User: The target is a BrnT family toxin from Pseudomonadota.

Target sequence: MKDEANKAKHGLPLDLGSEVFDGPFIEEQDDRKDYGETRFVATGPVASLADRICVVVYTWRDAKRRLISFRKANDEEIARYRNSHP

Starting antibody Fv, numbered sequentially along each chain: VH: EVQLVESGGGLVQPGGSLRLSCAASGFTFSVYYMNWVRQAPGKGLEWVGEILTEDDNYTTHYAESVKGRFTISRDDSKNSLYLQMNSLKTEDTAVYYCARLPDWLDLGDNPEDQTDPWGQGTTVTVSS VL: DIVMTQTPLSLSVTPGQPASISCKSSQSLVLAFGHTGLNWVLQKPGQSPQRLIYEVSNRDSGVPDRFSGSGSGTDFTLKISRVEAEDVGVYYCMQQKKNPTFGQGTKLEIK

Backbone model:
Amino acid sequence: MKDEANKAKHGLPLDLGSEVFDGPFIEEQDDRKDYGETRFVATGPVASLADRICVVVYTWRDAKRRLISFRKANDEEIARYRNSHP
Amino acid sequence: EVQLVESGGGLVQPGGSLRLSCAASGFTFSVYYMNWVRQAPGKGLEWVGEILTEDDNYTTHYAESVKGRFTISRDDSKNSLYLQMNSLKTEDTAVYYCARLPDWLDLGDNPEDQTDPWGQGTTVTVSS
Amino acid sequence: DIVMTQTPLSLSVTPGQPASISCKSSQSLVLAFGHTGLNWVLQKPGQSPQRLIYEVSNRDSGVPDRFSGSGSGTDFTLKISRVEAEDVGVYYCMQQKKNPTFGQGTKLEIK
């Protein structure tokens, strides 16, 4: 199950990553590998984590986001987010 | 502790086949991409290939030098990684390492990411 | 494939003196999302390779602070501020923007 994998890797439930899309976020396409699908990486605050800046990886399935990975952002990623959101 | 242990190396003639195994312990094997890296005698490191996770449909990628001859697989229920080597050439002579290589998506928030584990290697010699 | 070129290929250093290793890539290692896919790996004599520095400048757990990485784009440097006997080995840069490739290695010896 993807949720169990995310908890094992990052200590967070995967579904919490959907909160990134409830506020302002930055996003880029992930083209590092041929995943067999188009993947995106979004960075933004997560209300359930006291607005902690987090990173979520997802793909589109039938006009809905399918989450792949979710974790807290590191310091460099937080700085990138803040520099793009005055 | 985190360990990767390779086995299955040996002496084989050109054109032959060999299957390497790598046993993993001390981390949640099934959620990490896994890699094979080799080192020819007296030479540097060469990436051989990778296998992704079940969430990625176990997709594999290979170095051009081995594509079509080598096949990487994994059995997550046994915490095991495999390398099937066919049509072996003398150039394939090397120590073969299994390794978990860095993934920037995992960096900075998972205790299992504090090191990049490599096995001790298993030697493959392809010679007449 | 992205070609990684290291210089020098060998160094002989008096203990306590600094060392510097250059790594150049055939194309930019900048990833989307602001990351850079450049790592340094050390192989001590008779041992398996081990990660030293990830993502340009981040030391792995247990790596002394005399090791530092820097660079951007295509040009990267590993520095050891004061070389010690335990630092002997072969240092590789490795890129992970695409399928991983390694530099040729730089052998560090104590004089």

Advisor: All structures and binding outcomes here are computed predictions, not assay measurements.

User: If the starting design acquires heavy Asp109→Asn + light Ala32→Phe + light Asn99→Tyr, which way does binding move?

Advisor: Upward, by prediction. Light Ala32 touches only target Glu28, while the larger Phe also covers Asp30, Arg32 and Val41. Light Tyr99 newly meets target Lys33 and hydrogen-bonds to the Asp34 backbone. Heavy Asn109 makes no lasting contact, so the rings probably supply the gain. This variant becomes the reference.

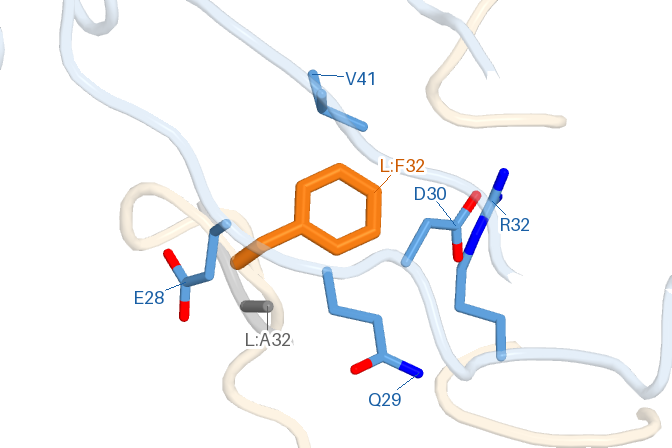
Light Ala32→Phe, old side chain gray and new orange, with target Glu28, Asp30, Arg32 and Val41 in blue. Dashes in these pictures mark polar contacts in a single prediction; the description keeps to bonds found in a majority of the models.

User: Is heavy Asp55→Glu + heavy Asp56→Asn + heavy Leu107→Ile an upgrade?

Advisor: No, a predicted downgrade. In CDR-H2, uncharged Asn56 gives up the salt bridge to target Arg39. Heavy Glu55 still pairs with target Arg66 but approaches the negative Glu37, and heavy 107 stays peripheral. Either charge effect could contribute, though neither is isolated.

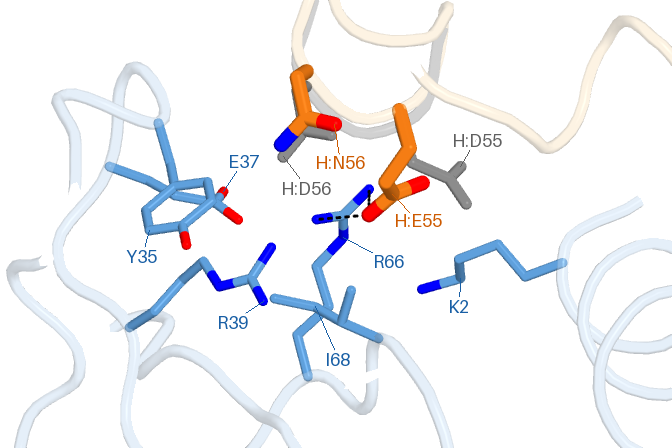
Heavy Asp55→Glu + Asp56→Asn near target Lys2, Glu37, Arg39 and Arg66.

User: Following heavy Trp104→Phe + light Phe32→Val + light Tyr99→Asn, how does binding compare?

Advisor: It is predicted to be worse than the reference. Heavy 104 loses its hold on target Val41, Val55 and Glu77. Light Val32 falls short of target Arg32 and Val41, and light Asn99 disengages. The smaller side chains probably cover too little surface.

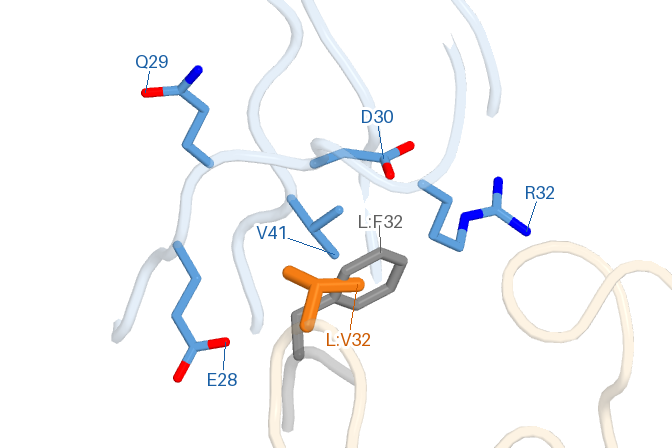
Light Phe32→Val near target Glu28, Asp30, Arg32 and Val41.

User: Label heavy Thr115→Lys + light Phe32→Ala + light Tyr99→Asn as gain, loss or neutral.

Advisor: A computed loss. Heavy 115 has no stable contact either way. Light Ala32 only grazes target Glu28 and Gln29, while light Asn99 releases target Lys33 and Asp34. This suggests the two rings matter, without separating their contributions.

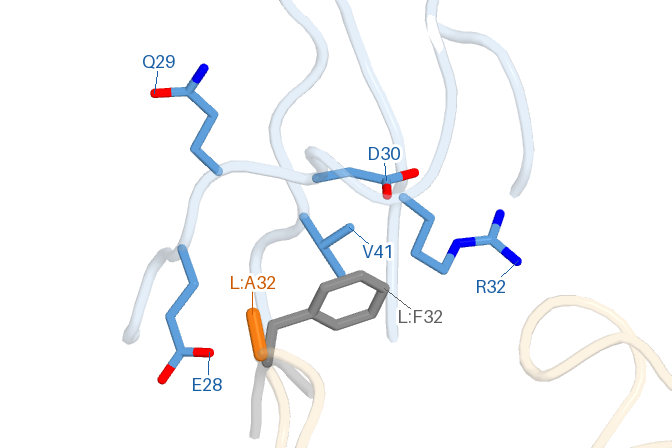
Light Phe32→Ala near target Glu28, Gln29, Arg32 and Val41.

User: If the reference acquires heavy Asn110→Leu + light Phe33→Arg + light Glu55→Asp + light Lys98→Glu, where does binding go?

Advisor: Sharply downward in the model. Light Arg33 pairs with target Glu77 but abandons the ring's contacts with Ile26 and Glu27. Heavy 110 and light 98 lose hydrogen bonds to the backbones of target Lys9 and Asp31, respectively. Light 55 remains an acid beside target Glu76. The losses apparently outweigh the new salt bridge.

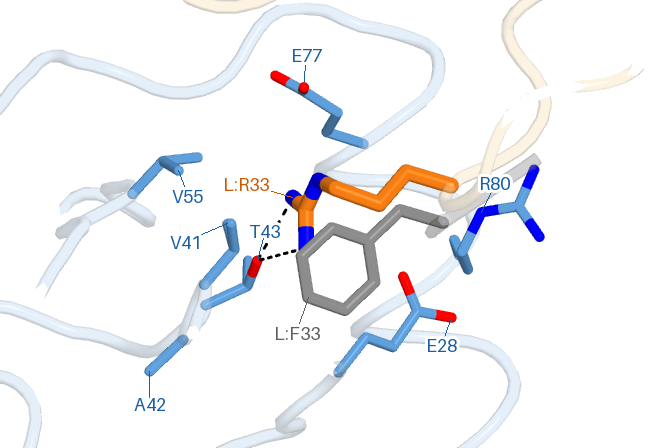
Light Phe33→Arg near target Glu28, Val41, Thr43, Glu77 and Arg80.

User: Is heavy Glu50→Tyr + light His35→Arg + light Lys97→Tyr an upgrade?

Advisor: No, a large predicted downgrade, with no reliable placement from which to read new contacts. In the reference, heavy Glu50 forms a salt bridge with target Lys33, light His35 hydrogen-bonds to target Glu77, and light Lys97 skims target Arg32. Removing the lysine's acidic partner is a plausible cause.

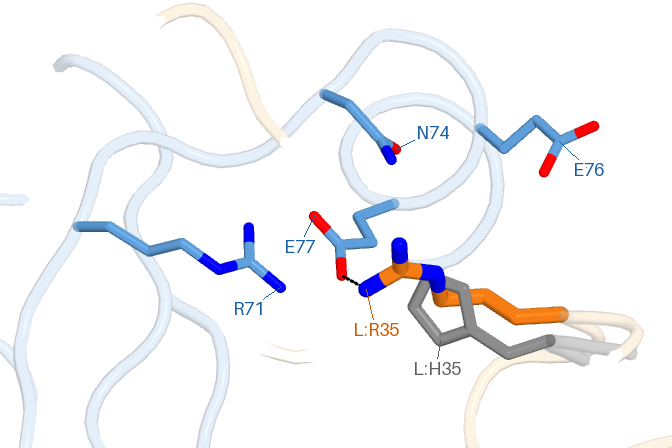
Light His35→Arg with target Arg71, Asn74, Glu76 and Glu77.

User: After heavy Asp55→Glu + heavy Leu105→Phe + light Lys97→Tyr, how does the binder compare?

Advisor: It is expected to bind comparably, so the reference stands. In CDR-H3, Leu105 meets target His10 and Val57, and Phe extends to Val55, Ser69, Phe70 and Arg71. Heavy 55 trades its salt bridge with target Arg66 for contact with Lys2, and light 97 remains marginal. The wider packing brings no evident net benefit.

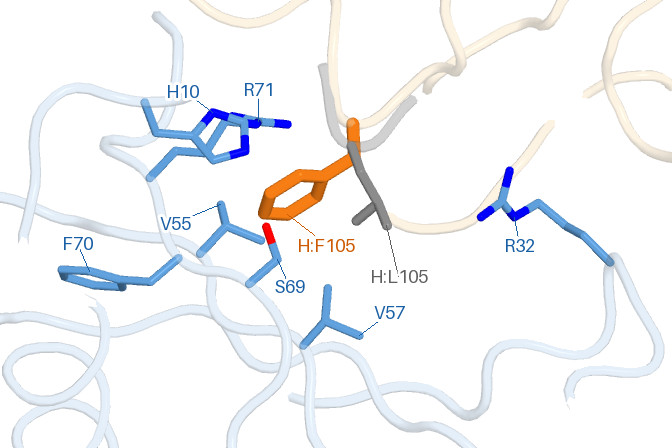
Heavy Leu105→Phe near target His10, Val55, Val57, Phe70 and Arg71.

User: Is heavy Tyr33→Glu + heavy Asp55→Glu + heavy Trp104→Tyr a gain, a loss or neutral?

Advisor: Neutral, by prediction, and not kept. Heavy 33 exchanges packing on target Lys33 and a hydrogen bond to Arg39 for a salt bridge with Lys33. Heavy 104 leaves target Val41, Val55 and Glu77, but its backbone bonds to Arg71. Heavy 55 again shifts from target Arg66 to Lys2. These trades may cancel.

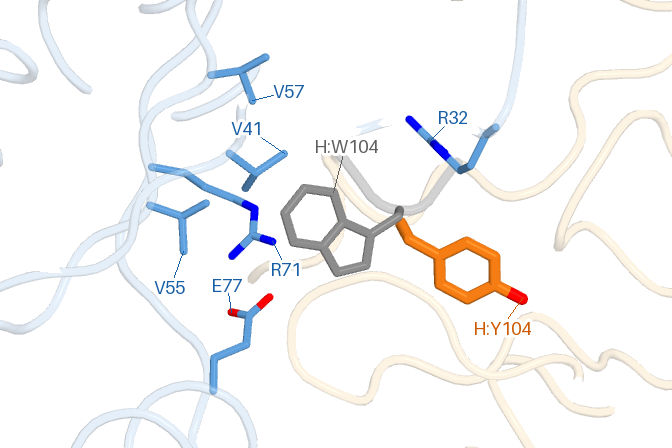
Heavy Trp104→Tyr near target Val41, Val55, Arg71 and Glu77.

User: Suppose the reference takes light Phe32→Asn + light Phe33→Met + light Tyr99→Phe. Which way does binding move?

Advisor: Downward, the model suggests. Light Asn32 bonds to the target Gln29 backbone but uncovers Asp30, Arg32 and Val41. Light Met33 reaches target Arg80 while leaving Ile26 and Glu27. Light Phe99 loses both target Lys33 and Asp34, hinting that the tyrosine hydroxyl holds that ring in place.

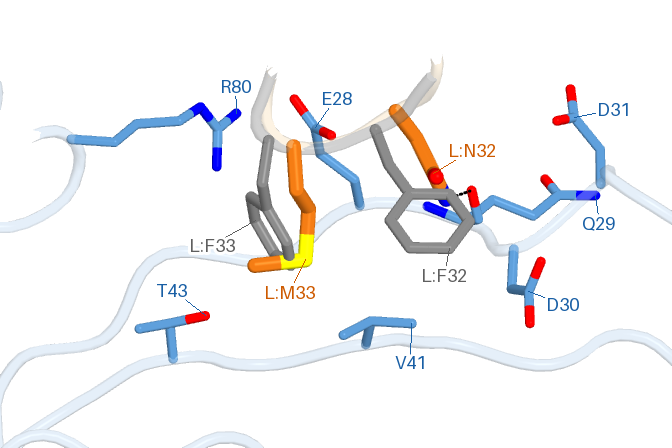
Light Phe32→Asn + Phe33→Met near target Glu28, Gln29, Val41 and Arg80.

User: Is heavy Asp56→Asn + heavy Asn110→Tyr + light His35→Tyr an upgrade?

Advisor: No, more of a predicted sidegrade, leaving the reference unchanged. Heavy 56 swaps its salt bridge with target Arg39 for a hydrogen bond to the target's Tyr35 backbone. Heavy 110 loses its bond to target Lys9. Light Tyr35 preserves the hydrogen bond to target Glu77 and adds packing against Arg80, perhaps compensating.

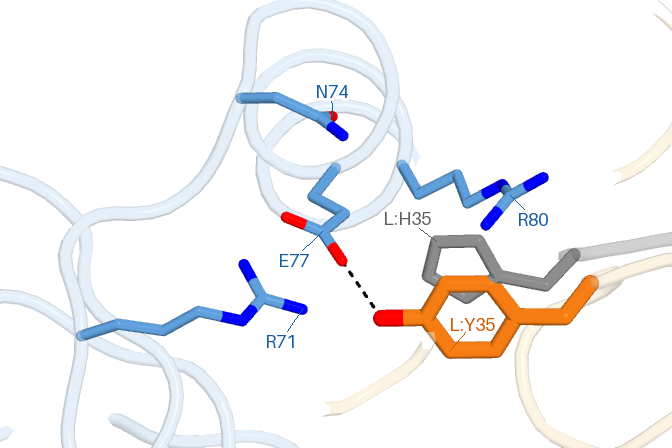
Light His35→Tyr near target Glu77 and Arg80.

User: Following heavy Asp55→Glu + light Leu31→Ala + light His35→Arg, how does the binder compare?

Advisor: It is predicted to bind better and becomes the reference. Light Arg35 turns a hydrogen bond with target Glu77 into a salt bridge, despite the positive Arg71 and Arg80 nearby. That may help, but the contacts explain the result only partly: light Ala31 loses target Arg32, and heavy Glu55 loses the pairing with target Arg66.

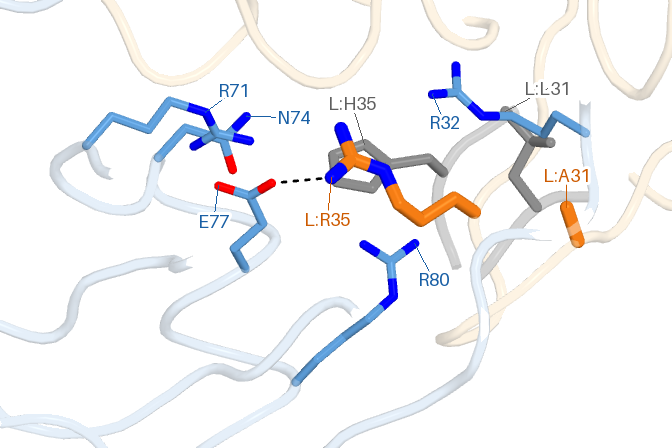
Light Leu31→Ala + His35→Arg near target Arg32, Arg71, Glu77 and Arg80.

User: Label heavy Pro102→Ile + heavy Pro111→Glu + light Lys97→Tyr + light Pro100→Tyr as gain, loss or neutral.

Advisor: A computed gain, and the new reference. In CDR-L3, Tyr97 rests against target Arg32, which the lysine only brushes. Light 100 gains a hydrogen bond to target Lys33, and light Lys98 a salt bridge to target Asp31. Neither heavy position engages the target, though replacing prolines could reshape CDR-H3.

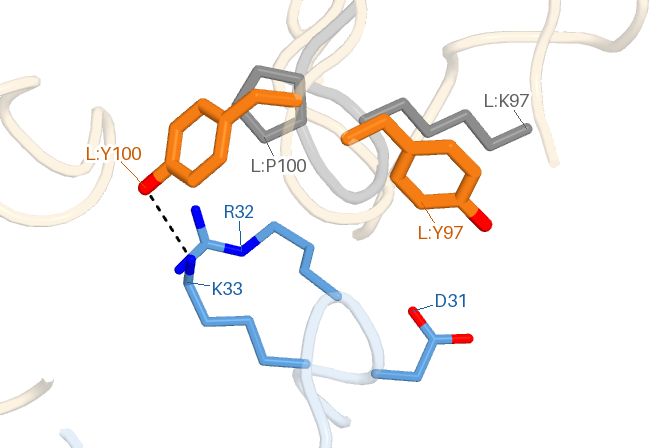
Light Lys97→Tyr + Pro100→Tyr near target Asp31, Arg32 and Lys33.

User: If the reference acquires heavy Glu54→Met + heavy Gly108→Ala + light Phe33→Ser, where does binding go?

Advisor: Downward, by prediction. Light Phe33 spans target Ile26, Glu27, Glu28, Val41 and Arg80, whereas the small, polar Ser meets only Glu77. Both heavy positions have little or no contact before or after, so the missing ring is the likeliest cause.

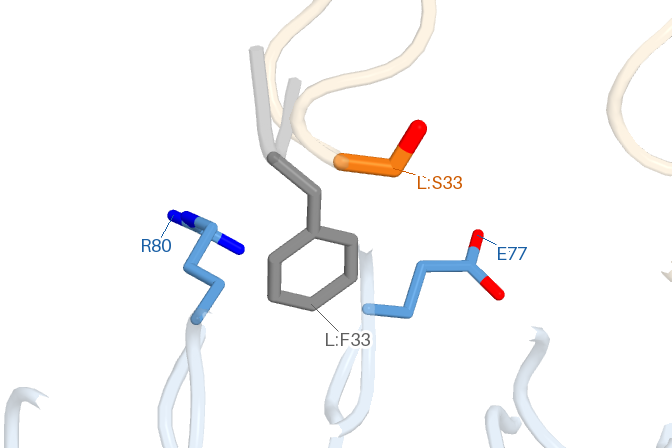
Light Phe33→Ser near target Glu77 and Arg80, with the old binder overlaid on the new pose.

User: Is heavy Glu50→Arg + heavy Asp103→Leu + light Tyr100→Leu an upgrade?

Advisor: No, a steep predicted downgrade, and the pose is too uncertain to interpret. The changes remove the acids that pair with target Lys33 and Arg32, along with the tyrosine that bonds to Lys33. Arginine at heavy 50 may also repel this positive loop.

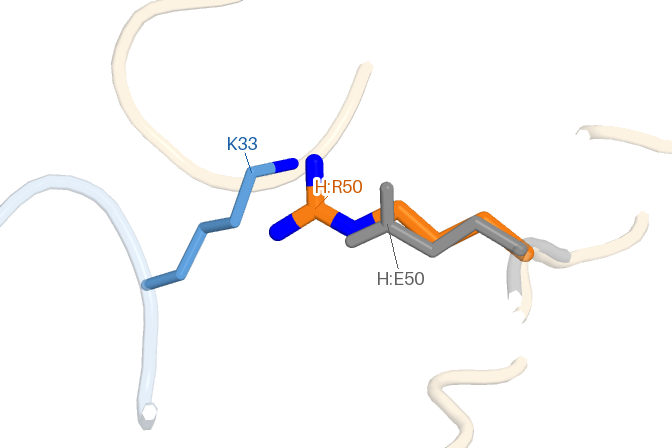
Heavy Glu50→Arg near target Lys33, with the variant overlaid on the reference pose.

User: After heavy Tyr33→Asn + heavy Asp103→Thr + light Arg35→Pro, how does the binder compare?

Advisor: It is expected to bind far worse than the reference. Heavy 103 loses its salt bridge to target Arg32, light 35 loses its own to target Glu77, and heavy 33 slips from packing against target Lys33 to grazing it. Unchanged light Phe32 also sheds contacts, suggesting wider disruption.

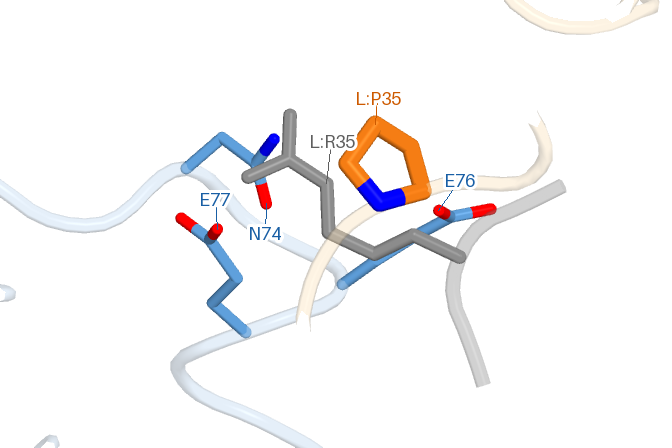
Light Arg35→Pro near target Asn74, Glu76 and Glu77, with the old binder overlaid on the new pose.

User: Is heavy Val31→Pro + heavy Glu50→Val + heavy Leu52→Phe + light Phe32→Ile a gain, a loss or neutral?

Advisor: A large computed loss. Heavy Val50 cannot pair with target Lys33, heavy Pro31 drops target Ala5, and light Ile32 misses target Arg32. Heavy 52 moves from target Tyr35 to Lys33, and heavy Asp103 picks up that lysine, apparently without making up the difference.

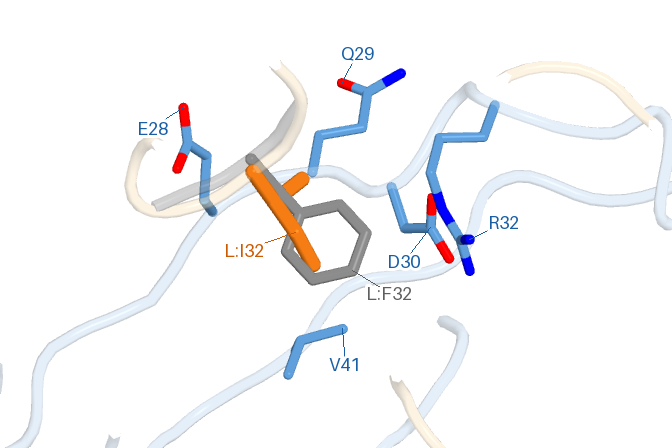
Light Phe32→Ile near target Glu28, Asp30, Arg32 and Val41.

User: Which design is best overall?

Advisor: The current reference, predicted to bind far better than the start. It carries heavy Asp55→Glu + Pro102→Ile + Asp109→Asn + Pro111→Glu and light Leu31→Ala + Ala32→Phe + His35→Arg + Lys97→Tyr + Asn99→Tyr + Pro100→Tyr.

Final sequence: VH: EVQLVESGGGLVQPGGSLRLSCAASGFTFSVYYMNWVRQAPGKGLEWVGEILTEEDNYTTHYAESVKGRFTISRDDSKNSLYLQMNSLKTEDTAVYYCARLIDWLDLGNNEEDQTDPWGQGTTVTVSS VL: DIVMTQTPLSLSVTPGQPASISCKSSQSLVAFFGRTGLNWVLQKPGQSPQRLIYEVSNRDSGVPDRFSGSGSGTDFTLKISRVEAEDVGVYYCMQQYKYYTFGQGTKLEIK

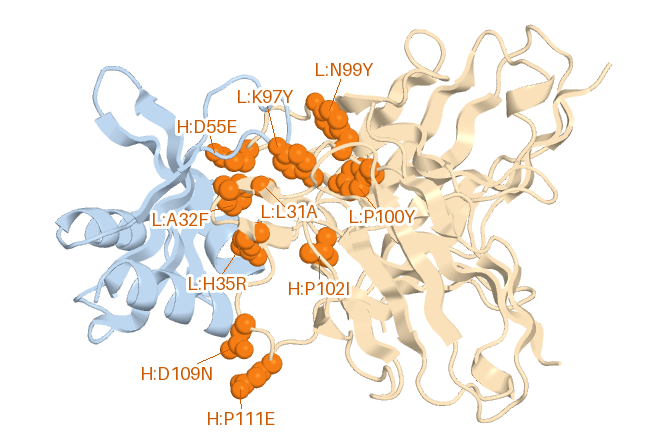
The final complex, target pale blue and binder pale orange, with side chains that differ from the start as orange spheres.

User: What does this target want from a binder?

Advisor: The predictions favor surrounding the target's Asp31 to Asp34 loop with complementary charges and tyrosines. That means acids at heavy 50 and 103 for target Lys33 and Arg32, lysine at light 98 for target Asp31, and tyrosines at light 97, 99 and 100. They also favor phenylalanines at light 32 and 33, covering the target strands around Glu28 and Val41, and a hydrogen-bond donor such as arginine at light 35 for target Glu77.

Heavy 55, 104 and 105 appear more tolerant of similar side chains. Because every variant combines changes, individual roles remain inferences. Still, the predictions argue against replacing either light-chain phenylalanine or light Tyr99, and most strongly against removing heavy Glu50 or Asp103, since every variant lacking either acid fares far worse.